Designing a minibinder against a Methylomonas TIR domain

The target is a toll/interleukin-1 receptor (TIR) domain-containing protein from Methylomonas. The site is mostly helical, with L80, M81, G84 and the loop residue M85 lying among charged residues such as D49, K52, D77 and K83.

Target sequence: MTINIFYSYSHADESHRKNMEKFLSILKSENIIDDWCDRKILAGANLFDEIKNAMQNANIVIFLVSIDFLSSKACKDEWLMAKGMNKKLVSVIVRECPWLDFDDMSKYLALPTDGKPILKWLDQDEAWHDVYSKVKELALNMQH

The binder has 72 residues and faces the site with two helices. It starts as: SISMASIRMLQTFQRNHPNRRRRYAAAAAEFEAAGGGDEELREKLEEARINVEGTRQAIAVQLRWMREEYNQ

The predicted pose of the binder on its target:
């Protein structure tokens, strides 16, 4: 069983989305996940339908969390929709921001470890490896 | 016009909402039956409350998206 992932993020964090995808691509090559869904590709003529279909097919929704994410109505809508669809929610804190005050986000899995923002790690590859390890563990546990 | 995907999504939320309300009522009854001081039961009740509110919020978002879809 493969695990489908939908990425939800602000356009301001596109570079972080690309970095995360590089680390998670190993899980894709091992058929643990299928993470082709890119929000930018889905922003075509049928935006709402494509977002809904991608979220419906996803088992995990990963949010790249930053002040730009938290201040975006579109990002908040996607957060609320993923919750309503009962998806597995994972928040990757990329930059320091008041995410603990955002809705009930603190009740869900926050990565890297302890919610320490990616950009605050001395070695950002270590931070992304921590994200990779935890997403791998989550995906393997959901395959049962 | 409104797509079939939008209709199916709203139906999914409408099916989930009463289920989550039932789980909330059950968690509330369990918490009160234990005297109202059990920390584990209080956390379970709070999660059930959040789930009910989350479904309500998702329905509101879906209805707003459908309104925009209709106006196209």
């Amino acid at each position: 069983m493969t695990i489908n992932i939908f990425y939800s993020y602000s356009h301001a964090d596109e570079s972080h989305r690309k970095n995360m995808e590089k680390f998670l691509s190993i899980l894709k090559s091992e058929n643990i996940i299928d993470d082709w869904c890119d929000r930018k590709i889905l922003a075509g003529a049928n935006l709402f339908d494509e977002i809904k279909n991608a979220m419906q097919n996803a088992n995990i929704v990963i949010f790249l969390v930053s002040i730009d994410f938290l201040s975006s109505k579109a990002c908040k809508d996607e957060w609320l929709m993923a919750k309503g669809m009962n998806k597995k929610l994972v928040s990757v804190i990329v930059r320091e921001c008041p995410w603990l005050d955002f809705d009930d986000m603190s009740k869900y899995l926050a990565l890297p470890t302890d919610g320490k923002p990616i950009l605050k790690w001395l070695d950002q590859d270590e931070a992304w490896h921590d994200v990779y390890s935890k997403v791998k563990e989550l995906a393997l546990n959901m395959q049962h | 016009s409104i797509s079939m995907a939008s209709i199916r999504m709203l139906q999914t939320f409408q099916r989930n909402h009463p289920n989550r309300r039932r789980r909330y009522a059950a968690a509330a009854a369990e918490f009160e039956a234990a005297g109202g001081g059990d920390e584990e039961l209080r956390e379970k009740l709070e999660e059930a409350r959040i789930n009910v509110e989350g479904t309500r919020q998702a329905i509101a978002v879906q209805l707003r998206w459908m309104r925009e879809e209709y106006n196209q």

Every structure and outcome here is computed, so effects on binding are informed guesses and not measurements. Each candidate edits the binder and is compared with the working design, the best one so far.

1. Q: What does R20Y do in the binder's first helix? A: It brings a predicted loss. R20 hydrogen-bonds to target N86, and with tyrosine the binder cannot be placed reliably. Arginine's long reach may matter at this loop.

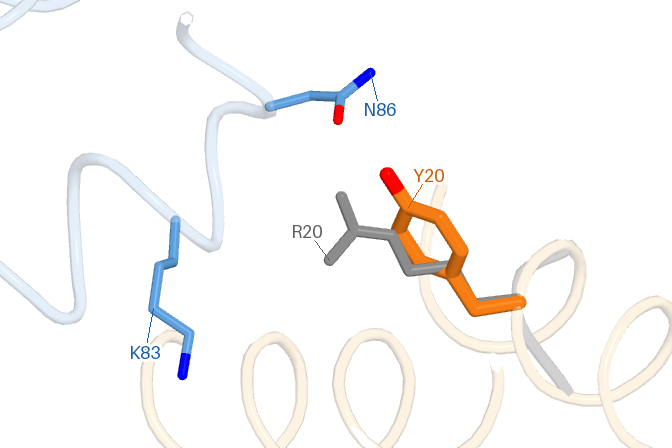
R20Y near target K83 and N86, with the old side chain gray, the new one orange and target residues blue. Dashes in these pictures mark polar contacts in a single prediction; the description keeps to bonds found in a majority of the models.

2. Q: How does W65H fare in the second helix? A: The result is a predicted loss. W65 rests against target K52, D77 and M81 and hydrogen-bonds to D77. Histidine leaves the binding position uncertain, probably because its smaller ring covers less surface.

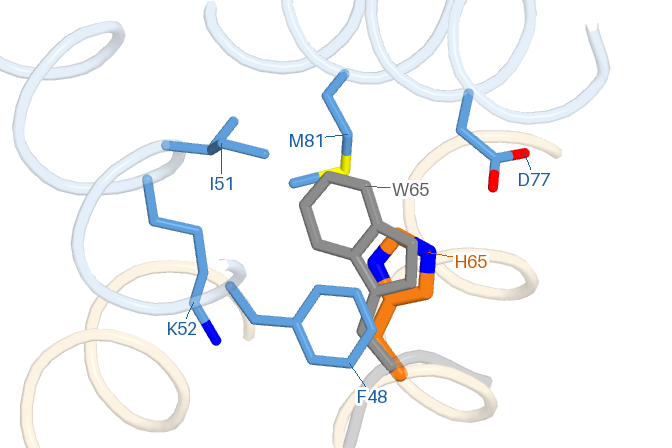
W65H with target K52, D77 and M81.

3. Q: What about S3T, in a loop, with R64F in the second helix? A: Together they give a predicted loss. S3 hydrogen-bonds to target D49, and R64 forms a salt bridge with target D77, which phenylalanine cannot make. No dependable complex emerges, and neither edit is isolated.

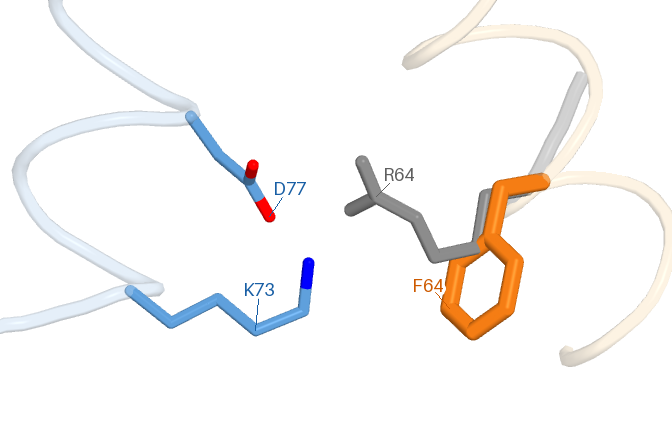
R64F beside target K73 and D77.

4. Q: What follows from S6Y and W65N? A: A loss is predicted, with no settled fit. Bulky tyrosine replaces a first-helix serine that hydrogen-bonds to target K52, while asparagine removes tryptophan's broad ring. Either could be responsible.

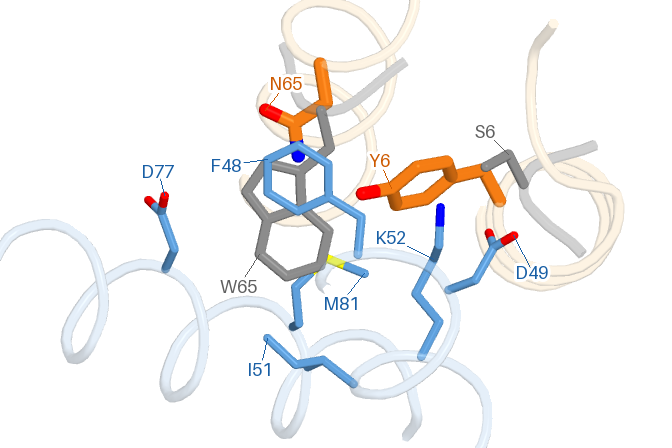
S6Y and W65N near target D49, K52, D77 and M81.

5. Q: How do S3Y and V61H compare with the working design? A: They show a predicted loss and dock uncertainly. S3's hydrogen bond to target D49 is at stake, and V61, in the second helix, sits against target D77, L80 and M81. Histidine may be too large or polar there.

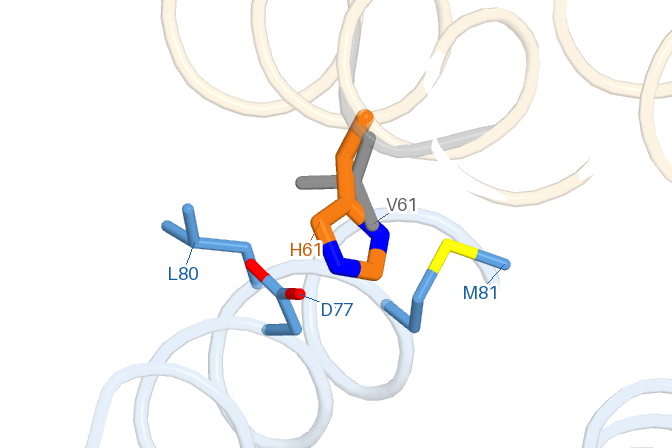
V61H with target D77, L80 and M81.

6. Q: What happens with P18Y and Q57E? A: The pair yields a predicted gain and enters the working design. In the second helix, E57 keeps glutamine's contact with target L80 and adds a salt bridge to K83, despite the like charge of nearby D103. Binder N16, R20 and T55 gain contacts along target G84 to N86, while R64 stops leaning on target K73. Position 18 has no steady target contact before or after, but removing proline could steady the first helix, so the credit cannot be divided.

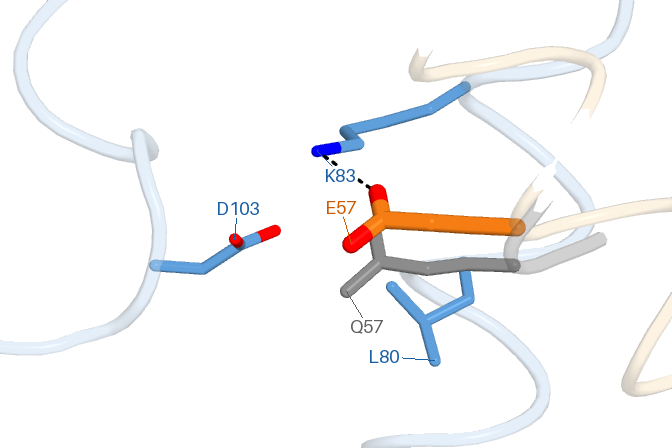
Q57E among target L80, K83 and D103.

7. Q: What comes of combining A58G with W65H? A: A large predicted loss, without a trustworthy binding position. A58 only grazes target L80, M81 and G84, but glycine may loosen the second helix. W65H, already costly alone, again removes the broad ring.

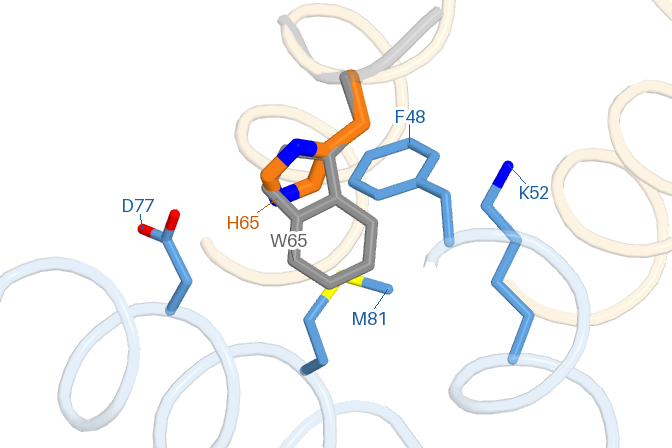
W65H near target F48, K52, D77 and M81.

8. Q: What is the effect of A5D and Q62D? A: The predicted loss is large, and the placement unclear. A5 lies against target D49, which would likely repel aspartate. Q62, in the second helix, lies against target M81, a nonpolar partner poorly suited to a charge.

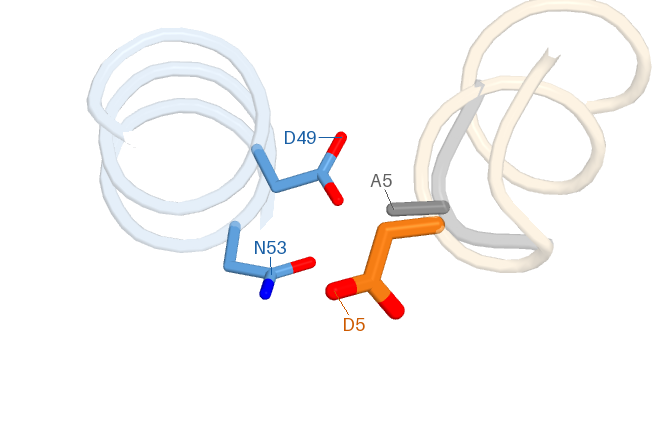
A5D beside target D49 and N53.

9. Q: What does G54S do in the second helix? A: It causes a large predicted loss. G54 just brushes target L80, K83 and G84, and with serine no reliable complex forms. Those light contacts do not explain the size of the effect.

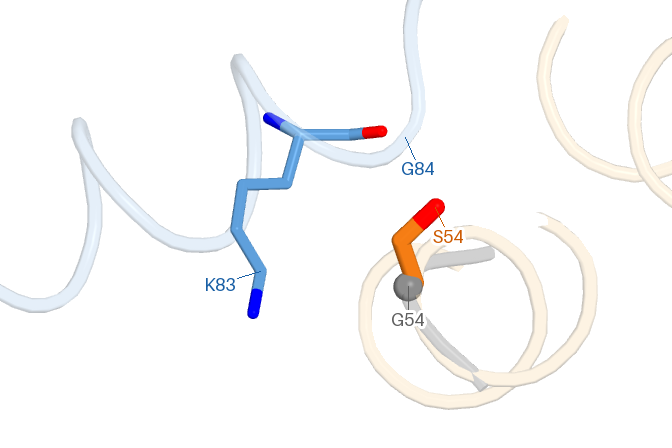
G54S near target K83 and G84.

10. Q: And G54S together with R64H? A: Again the predicted loss is large and the docking uncertain. Histidine probably cannot keep R64's salt bridge to target D77, but G54S is so costly alone that R64H cannot be judged.

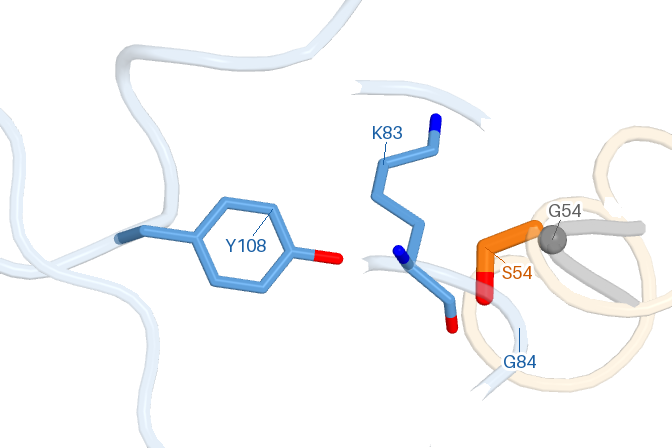
G54S with target K83, G84 and Y108.

11. Q: How do M9R and T55I fare? A: They produce a large predicted loss, with no clear fit. M9 nestles against target K52, Q56, M81 and M85, so arginine would bring positive charge to a lysine and two methionines. T55 rests on target G84, where isoleucine's extra bulk may also hurt.

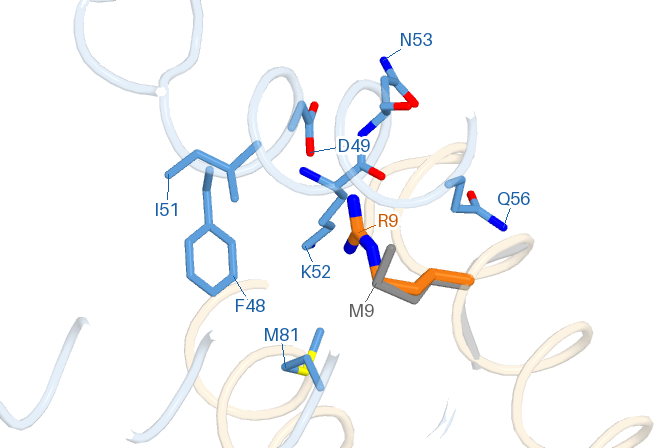
M9R near target K52, Q56 and M81.

12. Q: What does Q62I change? A: It brings a large predicted gain and joins the working design. Glutamine lay against target M81, whereas isoleucine only lightly touches K52 and M81, so the contacts do not explain the gain. A nonpolar side chain may simply suit the methionine's surroundings better.

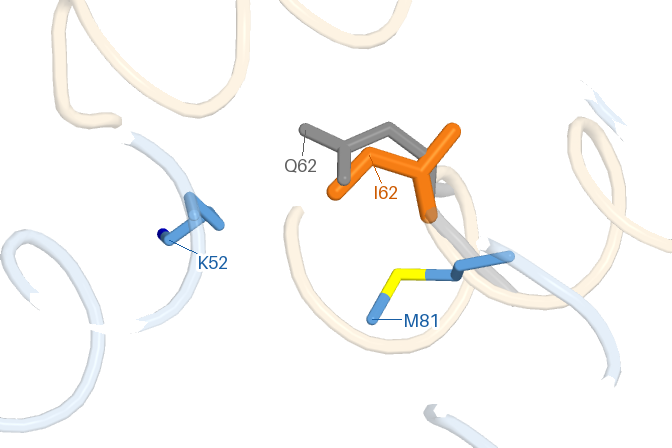
Q62I with target K52 and M81.

13. Q: What results from R20Q and E57Y? A: A large loss is predicted, and the binder finds no settled position. R20 hydrogen-bonds to target N86 and the backbone of K83 and M85, while E57 pairs with K83's charge. Glutamine shortens the first side chain, and tyrosine neutralizes the second.

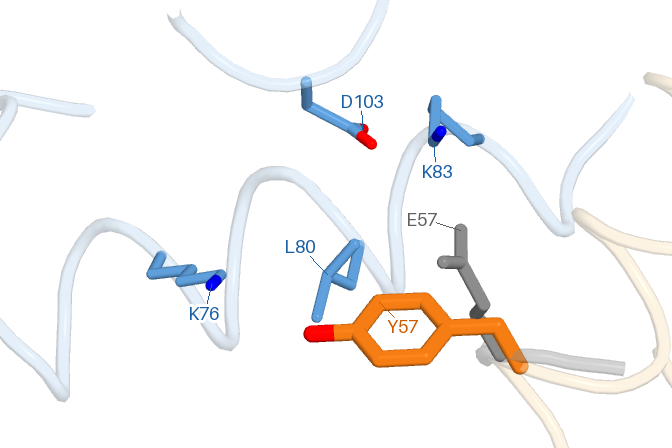
E57Y among target L80, K83 and D103.

14. Q: What about R20K with I50V? A: The pair gives a large predicted loss and an unreliable placement. Lysine keeps the charge but lacks arginine's forked hydrogen-bonding tip. Valine shortens a second-helix side chain that touches target K107, so either edit may contribute.

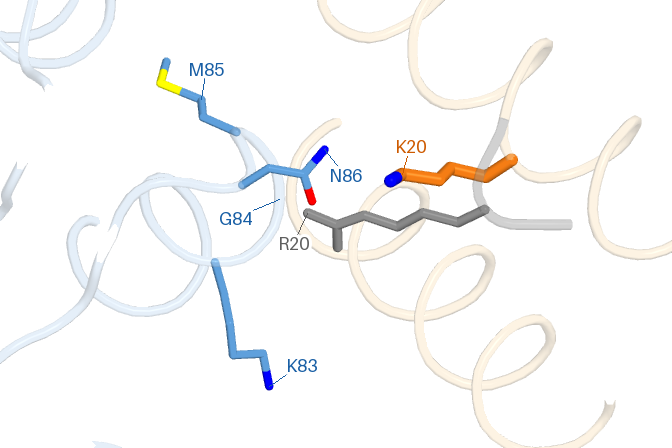
R20K beside target K83, G84, M85 and N86.

15. Q: How does the binder respond to A58K and V61A? A: With a large predicted loss and no dependable fit. Lysine may crowd the spot where A58 now meets target M81, while alanine would cover less of target D77, L80 and M81 than V61 does.

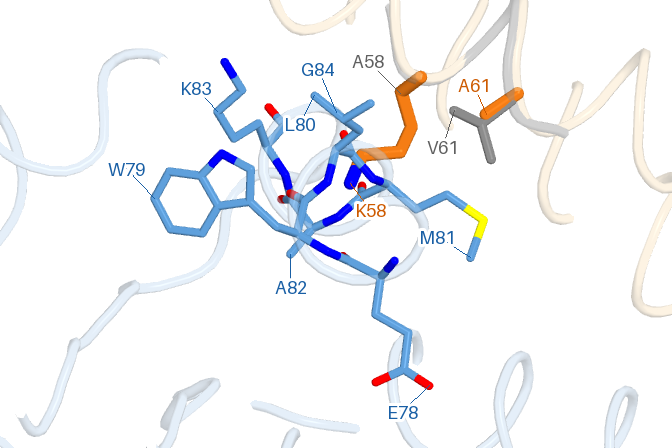
A58K and V61A near target L80, M81 and G84.

16. Q: What do F13L and G54D do together? A: They give a predicted gain and pass into the working design. In the first helix, L13 keeps phenylalanine's contacts with target M81, G84 and M85. D54 lies against target K83 and forms a salt bridge with it, though near the like-charged D104. Binder T12 and R20 gain packing on target M85 and G84 respectively. E57 gives up its salt bridge, I50 its contact with target K107, and R20 one backbone hydrogen bond. Since serine at 54 was costly, aspartate's charge may be what helps, but F13L could share the credit.

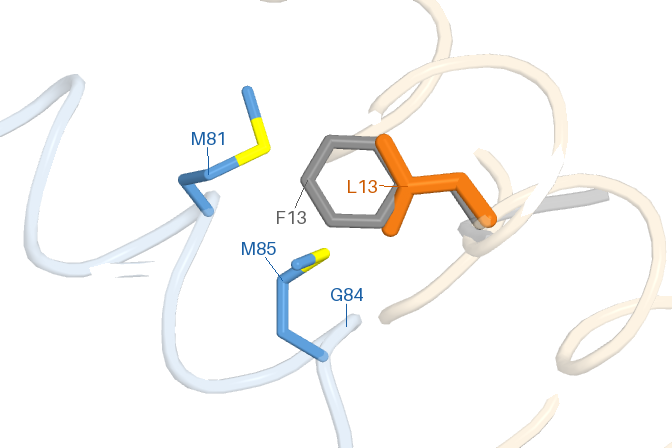
F13L with target M81, G84 and M85.

17. Q: What follows from L13Q and E57S? A: The predicted loss is large, leaving the complex uncertain. E57 now only skims target L80 and K83, so the likelier cause is polar glutamine replacing leucine against target M81, G84 and M85. The edits are not tested separately.

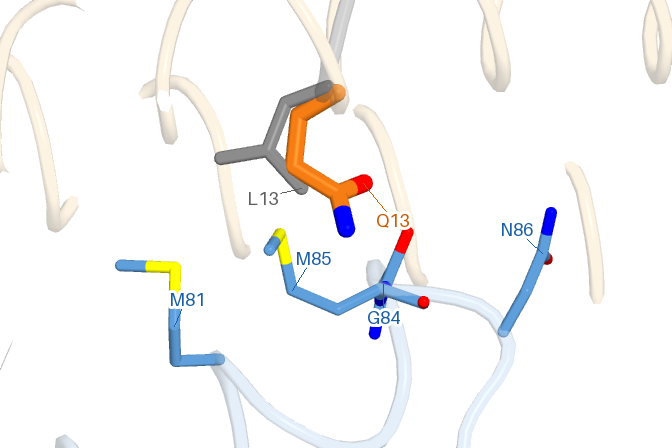
L13Q near target M81, G84, M85 and N86.

18. Q: What happens with E57Q and W65H? A: They bring a large predicted loss. Q57 still grazes target L80 but no longer K83. H65 keeps the hydrogen bond to target D77 yet loses tryptophan's packing on K52, D77 and M81. Binder A5 and R20 also lose packing on target K52 and G84 respectively. With W65H costly alone, this suggests that the hydrogen bond needs the large ring too.

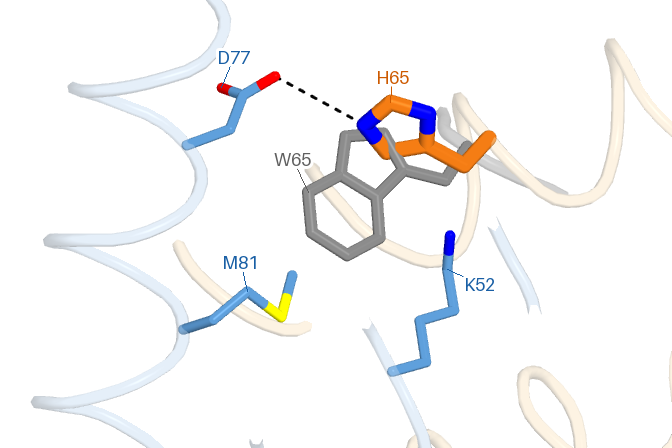
W65H beside target K52, D77 and M81.

The best design overall is candidate 16, carrying F13L, P18Y, G54D, Q57E and Q62I. It shows a large predicted gain over the start, with a confidently modelled interface.

Final sequence: SISMASIRMLQTLQRNHYNRRRRYAAAAAEFEAAGGGDEELREKLEEARINVEDTREAIAVILRWMREEYNQ

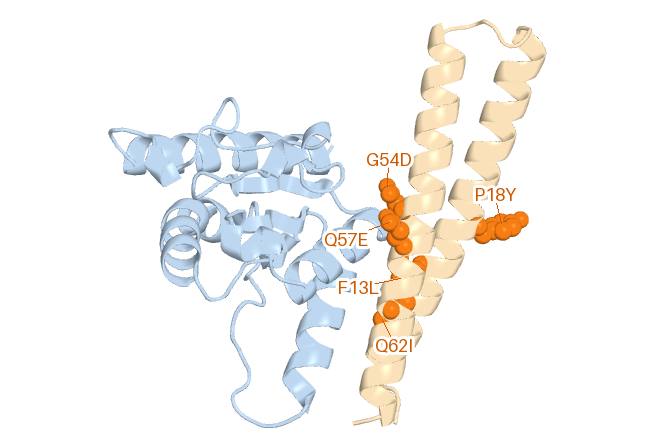
The final complex, with the target pale blue, the binder pale orange and side chains that differ from the start as orange spheres.

What does this target want from a binder? The predictions favor nonpolar cover for target L80, M81, G84 and M85, supplied by binder M9, L13, A58, V61 and I62, with tryptophan at 65 spanning target K52, D77 and M81. Around that core they favor matched polar partners: arginine at 20 for the backbone of target K83 and for N86, aspartate at 54 for target K83, and arginine at 64 for target D77. Glutamate stays at 57, and binder S3 and S6 hydrogen-bond to target D49 and K52.

The predictions argue most directly against histidine at 65, tyrosine at 20 and serine at 54, each tested alone. Paired edits suggest, less firmly, avoiding charged or polar side chains in the nonpolar core, and an acid facing target D49.